Nanobody replacements against an Actinomycetes DUF1330 domain-containing protein

The target is a DUF1330 domain-containing protein from Actinomycetes: MQVSRANVVAMAMSLCCLLWARPGQEEALIAYEDRVLALVAEHGGRVLQRARTDGSGDQPLEIQLLTFDSQEALDGYLGDPRRLALADERDRVVARTELMNVTLD

The starting nanobody, numbered sequentially like the target, is: QVQLQESGGGLVQPGGSLRLSCAASGFISEDHIDYWVRQAPEKGLEWVSTISHKGKPAYYADSVKGRFTVSRDNAKNTLYLQMNSLKPEDAAQYYCAKIDYMPQIGLKHYRGQGTQVTVSS

All structures and binding outcomes here are predictions, with no experimental measurements behind them.

H109D is predicted to leave binding about level with the starting design, which remains the reference. In the binder's CDR3, His109 hydrogen-bonds to target Arg83 and rests against it and Arg90. Asp109 forms a salt bridge with Arg83 but gives up that packing, so the effects may cancel.

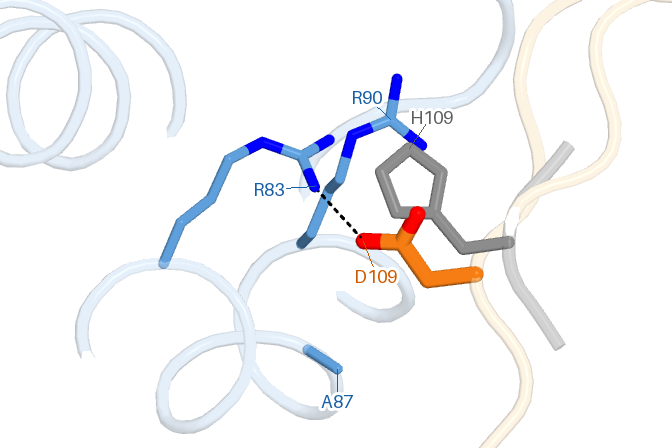
H109D near target Arg83, Ala87 and Arg90, with the old side chain gray, the new one orange and target residues blue. Here and below, any dashes link polar atoms that lie close in one sampled model; the discussion ignores those that don't recur across predictions.

Y35A/Y101W/P103E is predicted to weaken binding. In the reference, binder Tyr35 hydrogen-bonds to the backbone of target Asp75 and lies against Gly79, binder Tyr101 meets target Leu78, and binder Pro103 has no steady partner. The variant cannot be placed reliably on the target, and no single replacement can be blamed.

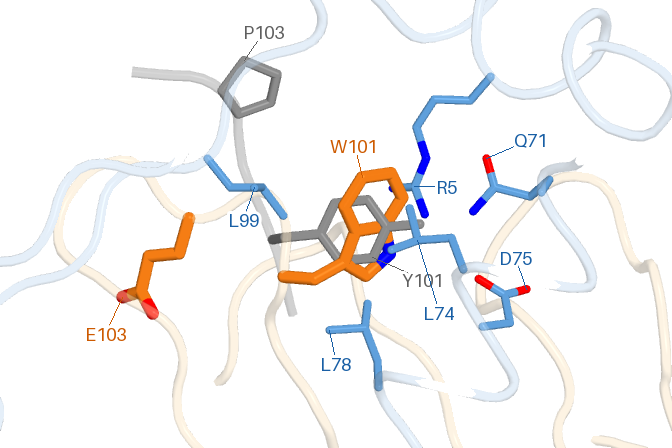
Y101W and P103E, with target Gln71, Asp75, Leu78 and Leu99.

I99L/G106Y is predicted to destabilize the complex. Binder Ile99 sits against target Leu78, and binder Gly106 only grazes target Thr97. Altered branching or added bulk may spoil the fit, but the variant's placement is too uncertain to tell.

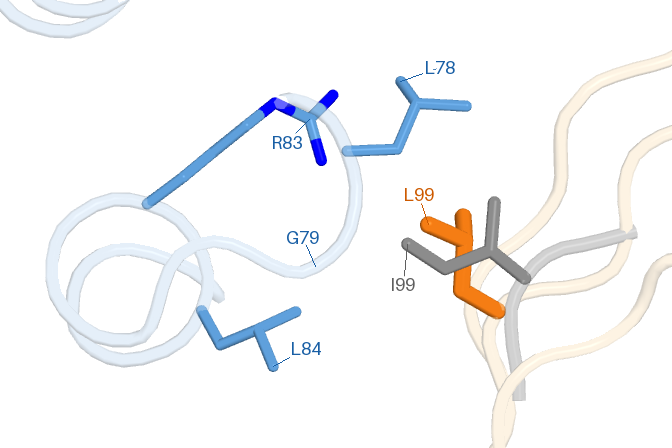
I99L among target Leu78, Gly79, Arg83 and Leu84.

With G106P, predicted binding is essentially unchanged. Where the glycine grazes target Thr97, the proline settles against Glu98. The binder shifts, bringing its Ile33 onto target Leu78 and taking its His109 off target Arg90, perhaps an even trade.

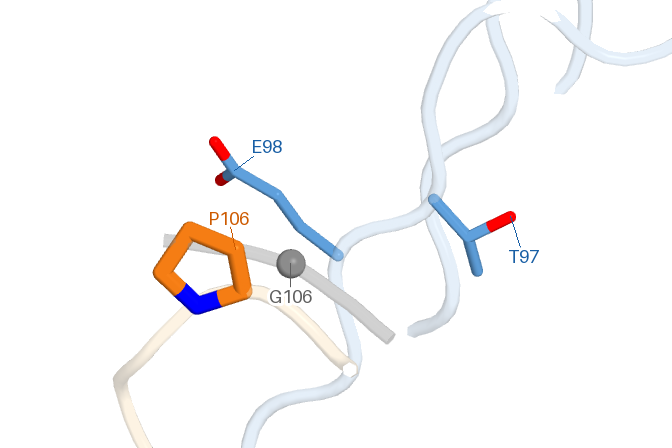
G106P beside target Thr97 and Glu98.

M102S/I105G is predicted to strengthen binding and becomes the reference. Neither CDR3 position contacts the target steadily, before or after, so the smaller residues probably act through loop shape. The binder repositions, with its Ile33 meeting target Leu78, its Tyr35 meeting Leu84 and its framework Leu45 meeting Ala87. These hydrophobic contacts come as binder Tyr35 leaves target Asp75 and Gly79, and binder Tyr59 leaves target Glu72.

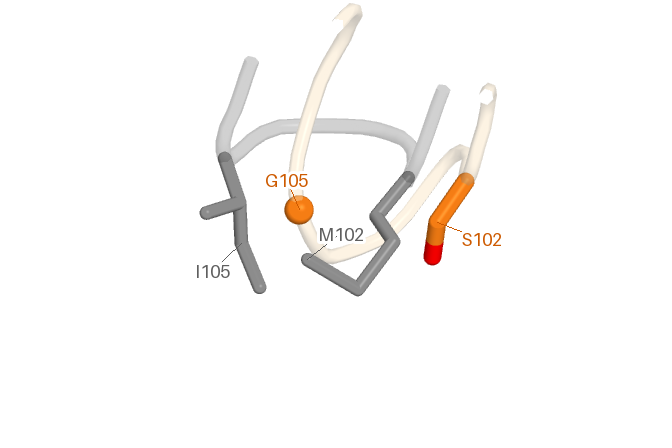
M102S and I105G, with no target residue near enough to draw.

On this reference, G106P is predicted to impair binding severely. Proline, like glycine, only brushes target Thr97 and Glu98, but the binder moves. Its Tyr35 returns to target Asp75 and Gly79, while its Ile33 loses Leu78 and its Leu45 loses Ala87 and Asp88. The stiffer loop appears to undo much of the preceding repositioning.

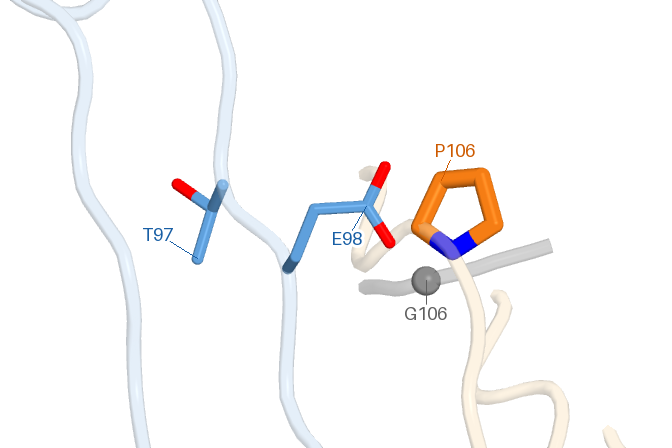
G106P with target Thr97 and Glu98.

The Y101P/L107S/H109D variant is predicted to bind much worse. It removes the binder's Tyr101 from target Leu99, its Leu107 from Leu78 and Thr97, and its His109 from Arg83 and Arg90. No dependable binding arrangement emerges, plausibly because so much hydrophobic surface is lost.

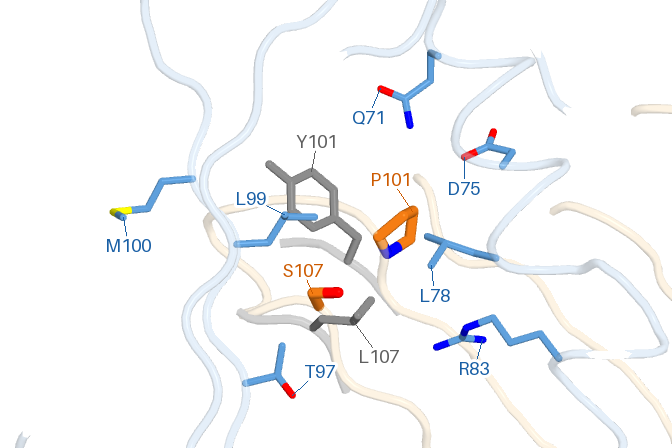
Y101P and L107S, with target Leu78, Thr97 and Leu99.

L107I/H109D is predicted to destabilize the complex greatly. Binder Ile107 keeps the leucine's contact with target Leu78 but exchanges Thr97 for Leu99. Binder Asp109 hardly reaches target Arg83 and Arg90, losing the histidine's hydrogen bond, and binder Leu45 leaves target Ala87. Either replacement could be responsible.

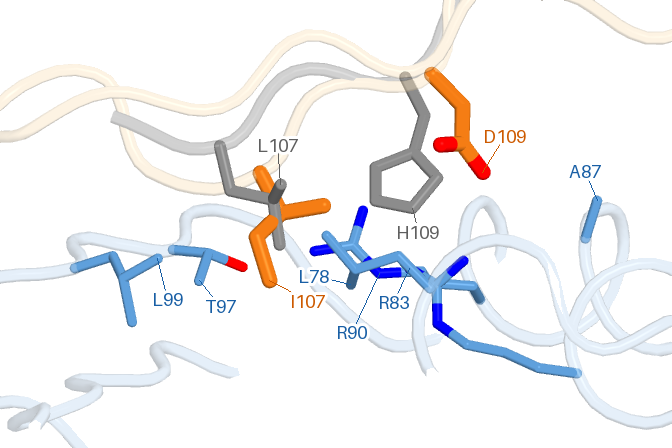
L107I and H109D, with target Leu78, Arg83, Arg90, Thr97 and Leu99.

I33H/G106N is predicted to weaken binding sharply. Binder Ile33 lies against target Asp75 and Leu78, where a more polar histidine may fit poorly, and asparagine may restrict the backbone at binder position 106. The variant has no trustworthy placement against which to check either idea.

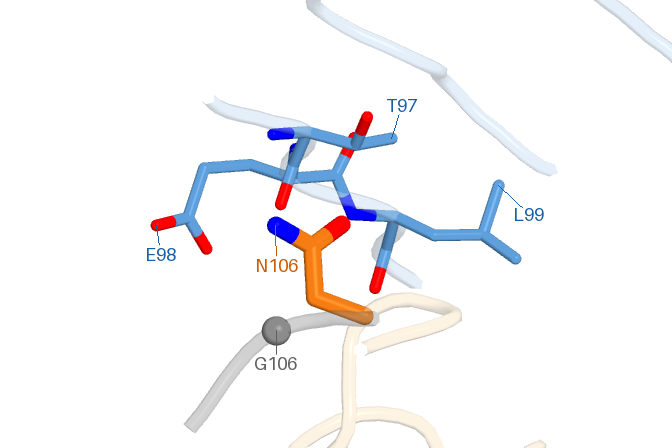
G106N laid onto the reference's pose, near target Thr97, Glu98 and Leu99.

P103L is predicted to impair binding. Unlike the proline, binder Leu103 reaches target Leu99 and Asn101, and binder Tyr101 gains a hydrogen bond to target Asp75. These added contacts do not explain the result.

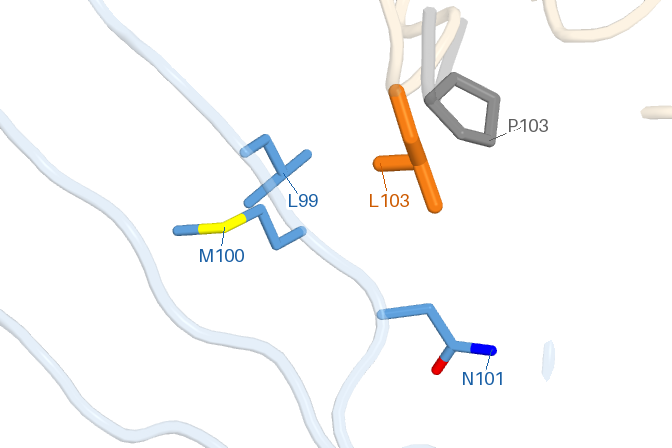
P103L beside target Leu99, Met100 and Asn101.

With H32Y/S52M/H109D, the nanobody is predicted to bind worse. Its position 32 still has no steady partner, while its Met52 gains contact with target Asp75. Binder Asp109 loses the histidine's hydrogen bond to target Arg83 and only skims Arg90, which may outweigh that gain.

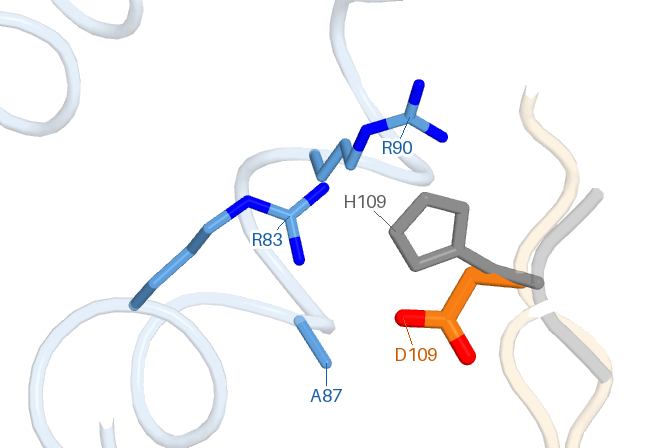
H109D with target Arg83, Ala87 and Arg90.

P103L/Q104N is predicted to stabilize the complex and is carried forward. Both positions previously lack steady contacts. Now binder Leu103 rests on target Met13, and binder Asn104 hydrogen-bonds to the backbone of target Asn101. The backbones of binder Asn104 and Gly105 also pair with that of target Leu99, a natural way to engage an exposed strand edge. Elsewhere, binder Asp31 and Tyr101 gain hydrogen bonds to target Gln71 and Asp75, respectively. Since P103L alone is unfavorable, Q104N appears to make the difference, by itself or together with the leucine.

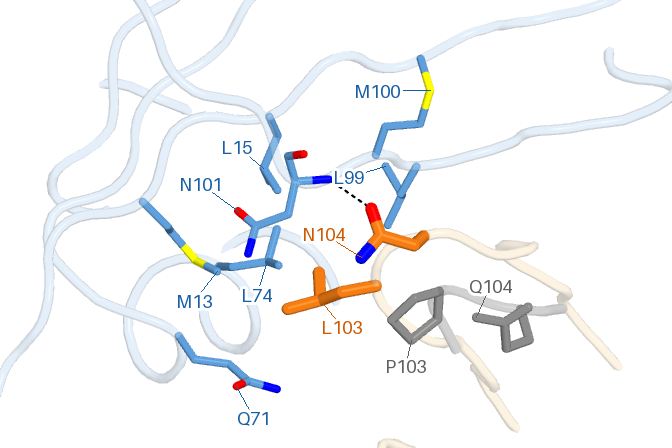
P103L and Q104N, with target Met13, Leu15, Leu99 and Asn101.

Added to this reference, H109D is predicted to weaken binding greatly. Binder Asp109 forms salt bridges with target Arg83 and Arg90 in place of the histidine's hydrogen bond and packing, but the whole binder shifts. Its Tyr35 returns to target Asp75 and Gly79, its Leu45 moves from Asp88 to Pro81, its Asp31 loses Gln71 and its Ile33 loses Leu78. The charge pairing seems to come at the expense of the wider interface.

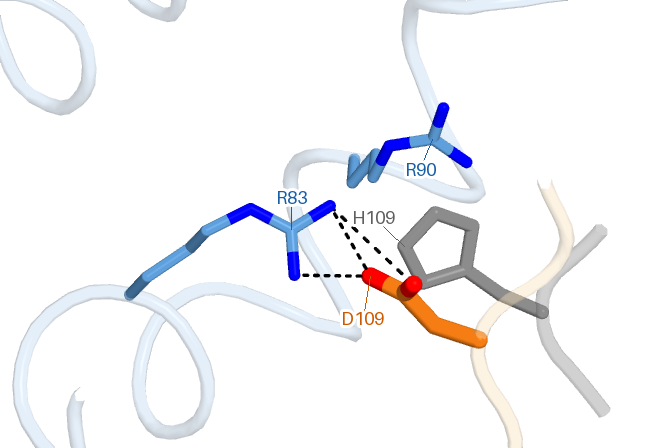
H109D beside target Arg83 and Arg90.

G106P is now predicted to improve binding and joins the reference. The glycine's backbone hydrogen bond to target Glu98 disappears, and the proline only brushes Thr97 and Glu98, so contacts do not account for the gain. Proline may stiffen a useful conformation once the loop is paired with the target strand, which would fit its lack of benefit earlier.

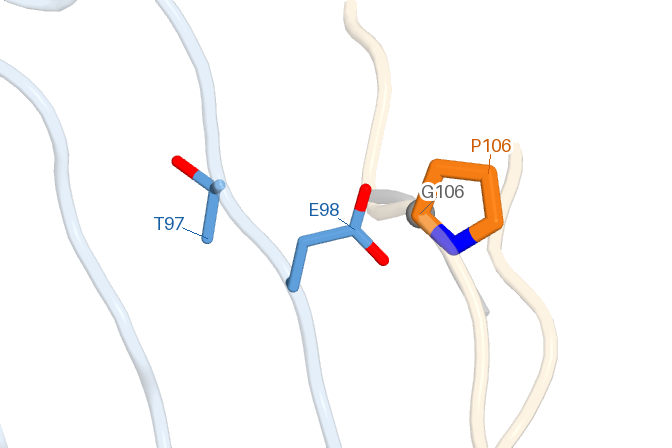
G106P next to target Thr97 and Glu98.

D31L/H109W is predicted to destabilize the complex severely. Binder Leu31 cannot keep the aspartate's hydrogen bond to target Gln71. Binder Trp109 spreads over target Arg83, Leu84, Ala87 and Arg90 but lacks the histidine's hydrogen bonds to the arginines, and binder Arg111 loses a salt bridge with target Asp91. Extra packing apparently fails to repay the polar losses.

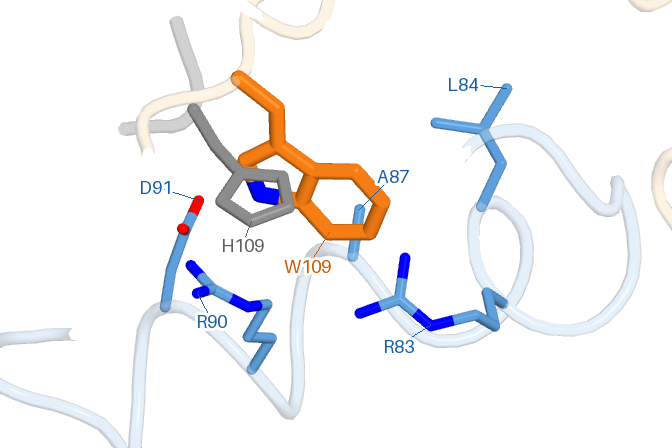
H109W among target Arg83, Leu84, Ala87, Arg90 and Asp91.

The S52M/K108H/H109D variant is predicted to bind better and becomes the reference. Binder Met52 makes a faint new contact with target Asp75, and binder position 108 has no steady partner either way. Binder Asp109 gives up the hydrogen bonds to target Arg83 and Arg90 and only skims the latter. Along the strand, binder Leu103 gains a backbone hydrogen bond with target Asn101 as binder Asn104 loses its own with target Leu99. The benefit may be indirect and cannot be assigned to one replacement.

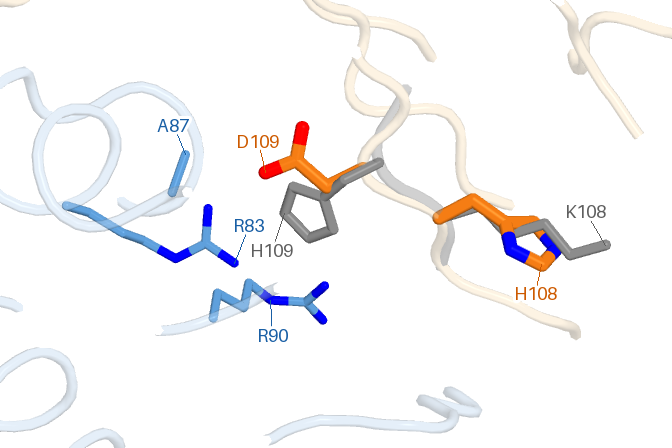
K108H and H109D, with target Arg83, Ala87 and Arg90.

P57S/L103G is predicted to impair binding. Binder position 57 has no steady contact in either form, while Gly103 keeps the backbone bond to target Asn101 but loses Met13. The binder's Asp31 and Tyr101 also lose target Gln71 and Leu99, respectively. New contacts from its His53 to target Asp75 and its Pro106 to target Glu98 seem insufficient to compensate.

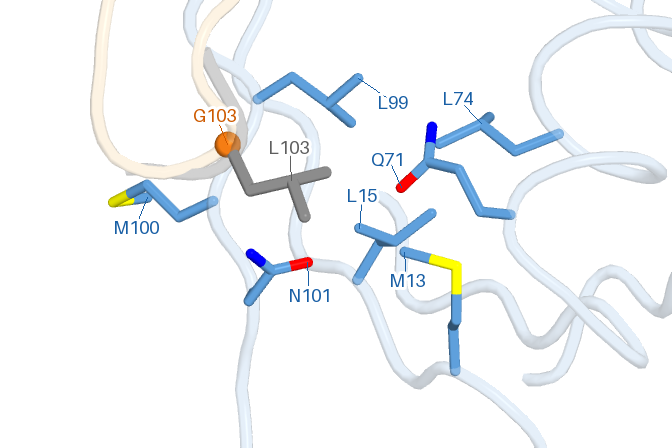
L103G with target Met13, Leu15, Leu99 and Asn101.

S102T/L103P is predicted to weaken binding. Binder Thr102 loses the serine's faint contact with target Leu99. Binder Pro103 loses target Met13 and the backbone bond to Asn101, possibly because proline constrains the chain and has no amide hydrogen. Binder Tyr101 also loses a hydrogen bond to target Gln71, although binder Asp109 gains a salt bridge with target Arg83 and contact with Arg90.

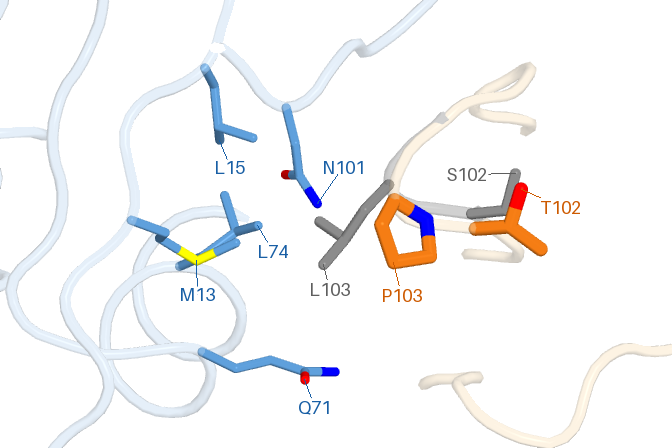
S102T and L103P, with target Met13, Gln71 and Asn101.

The best design carries S52M/M102S/P103L/Q104N/I105G/G106P/K108H/H109D and is predicted, with a confidently modelled interface, to bind far better than the start: QVQLQESGGGLVQPGGSLRLSCAASGFISEDHIDYWVRQAPEKGLEWVSTIMHKGKPAYYADSVKGRFTVSRDNAKNTLYLQMNSLKPEDAAQYYCAKIDYSLNGPLHDYRGQGTQVTVSS

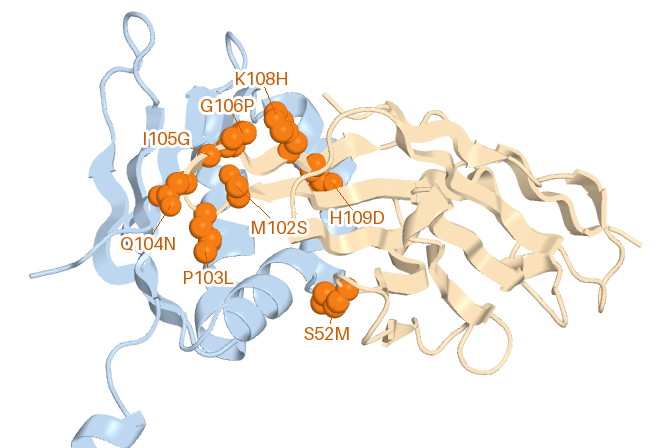
The whole final complex, with the target pale blue, the binder pale orange and side chains that differ from the start as orange spheres.

The predictions favor a binder that covers the target's helical surface with hydrophobic and aromatic side chains. Binder Ile33, Ile99, Tyr101 and Leu107 surround target Leu78, while binder Tyr35, Trp47 and Leu45 between them cover target Pro81, Leu84 and Ala87. Polar links complete this patch, from binder Asp31 to target Gln71, binder Tyr101 to target Gln71 and Asp75, and binder Arg111 to target Asp88.

They also favor a CDR3 whose backbone pairs with the target strand at Thr97, Leu99 and Asn101. The preferred binder loop has leucine at 103 to reach target Met13, asparagine at 104 and small residues at 102 and 105, with proline at 106 helping only once the rest is in place.

The predictions discourage stripping side chains from the hydrophobic patch or trading hydrogen bonds for bulk, although that evidence comes from combined replacements. They also give no reward for salt bridges from binder position 109 to the target's arginines: aspartate alone is neutral or strongly unfavorable there, and it makes no such bridge in the best design.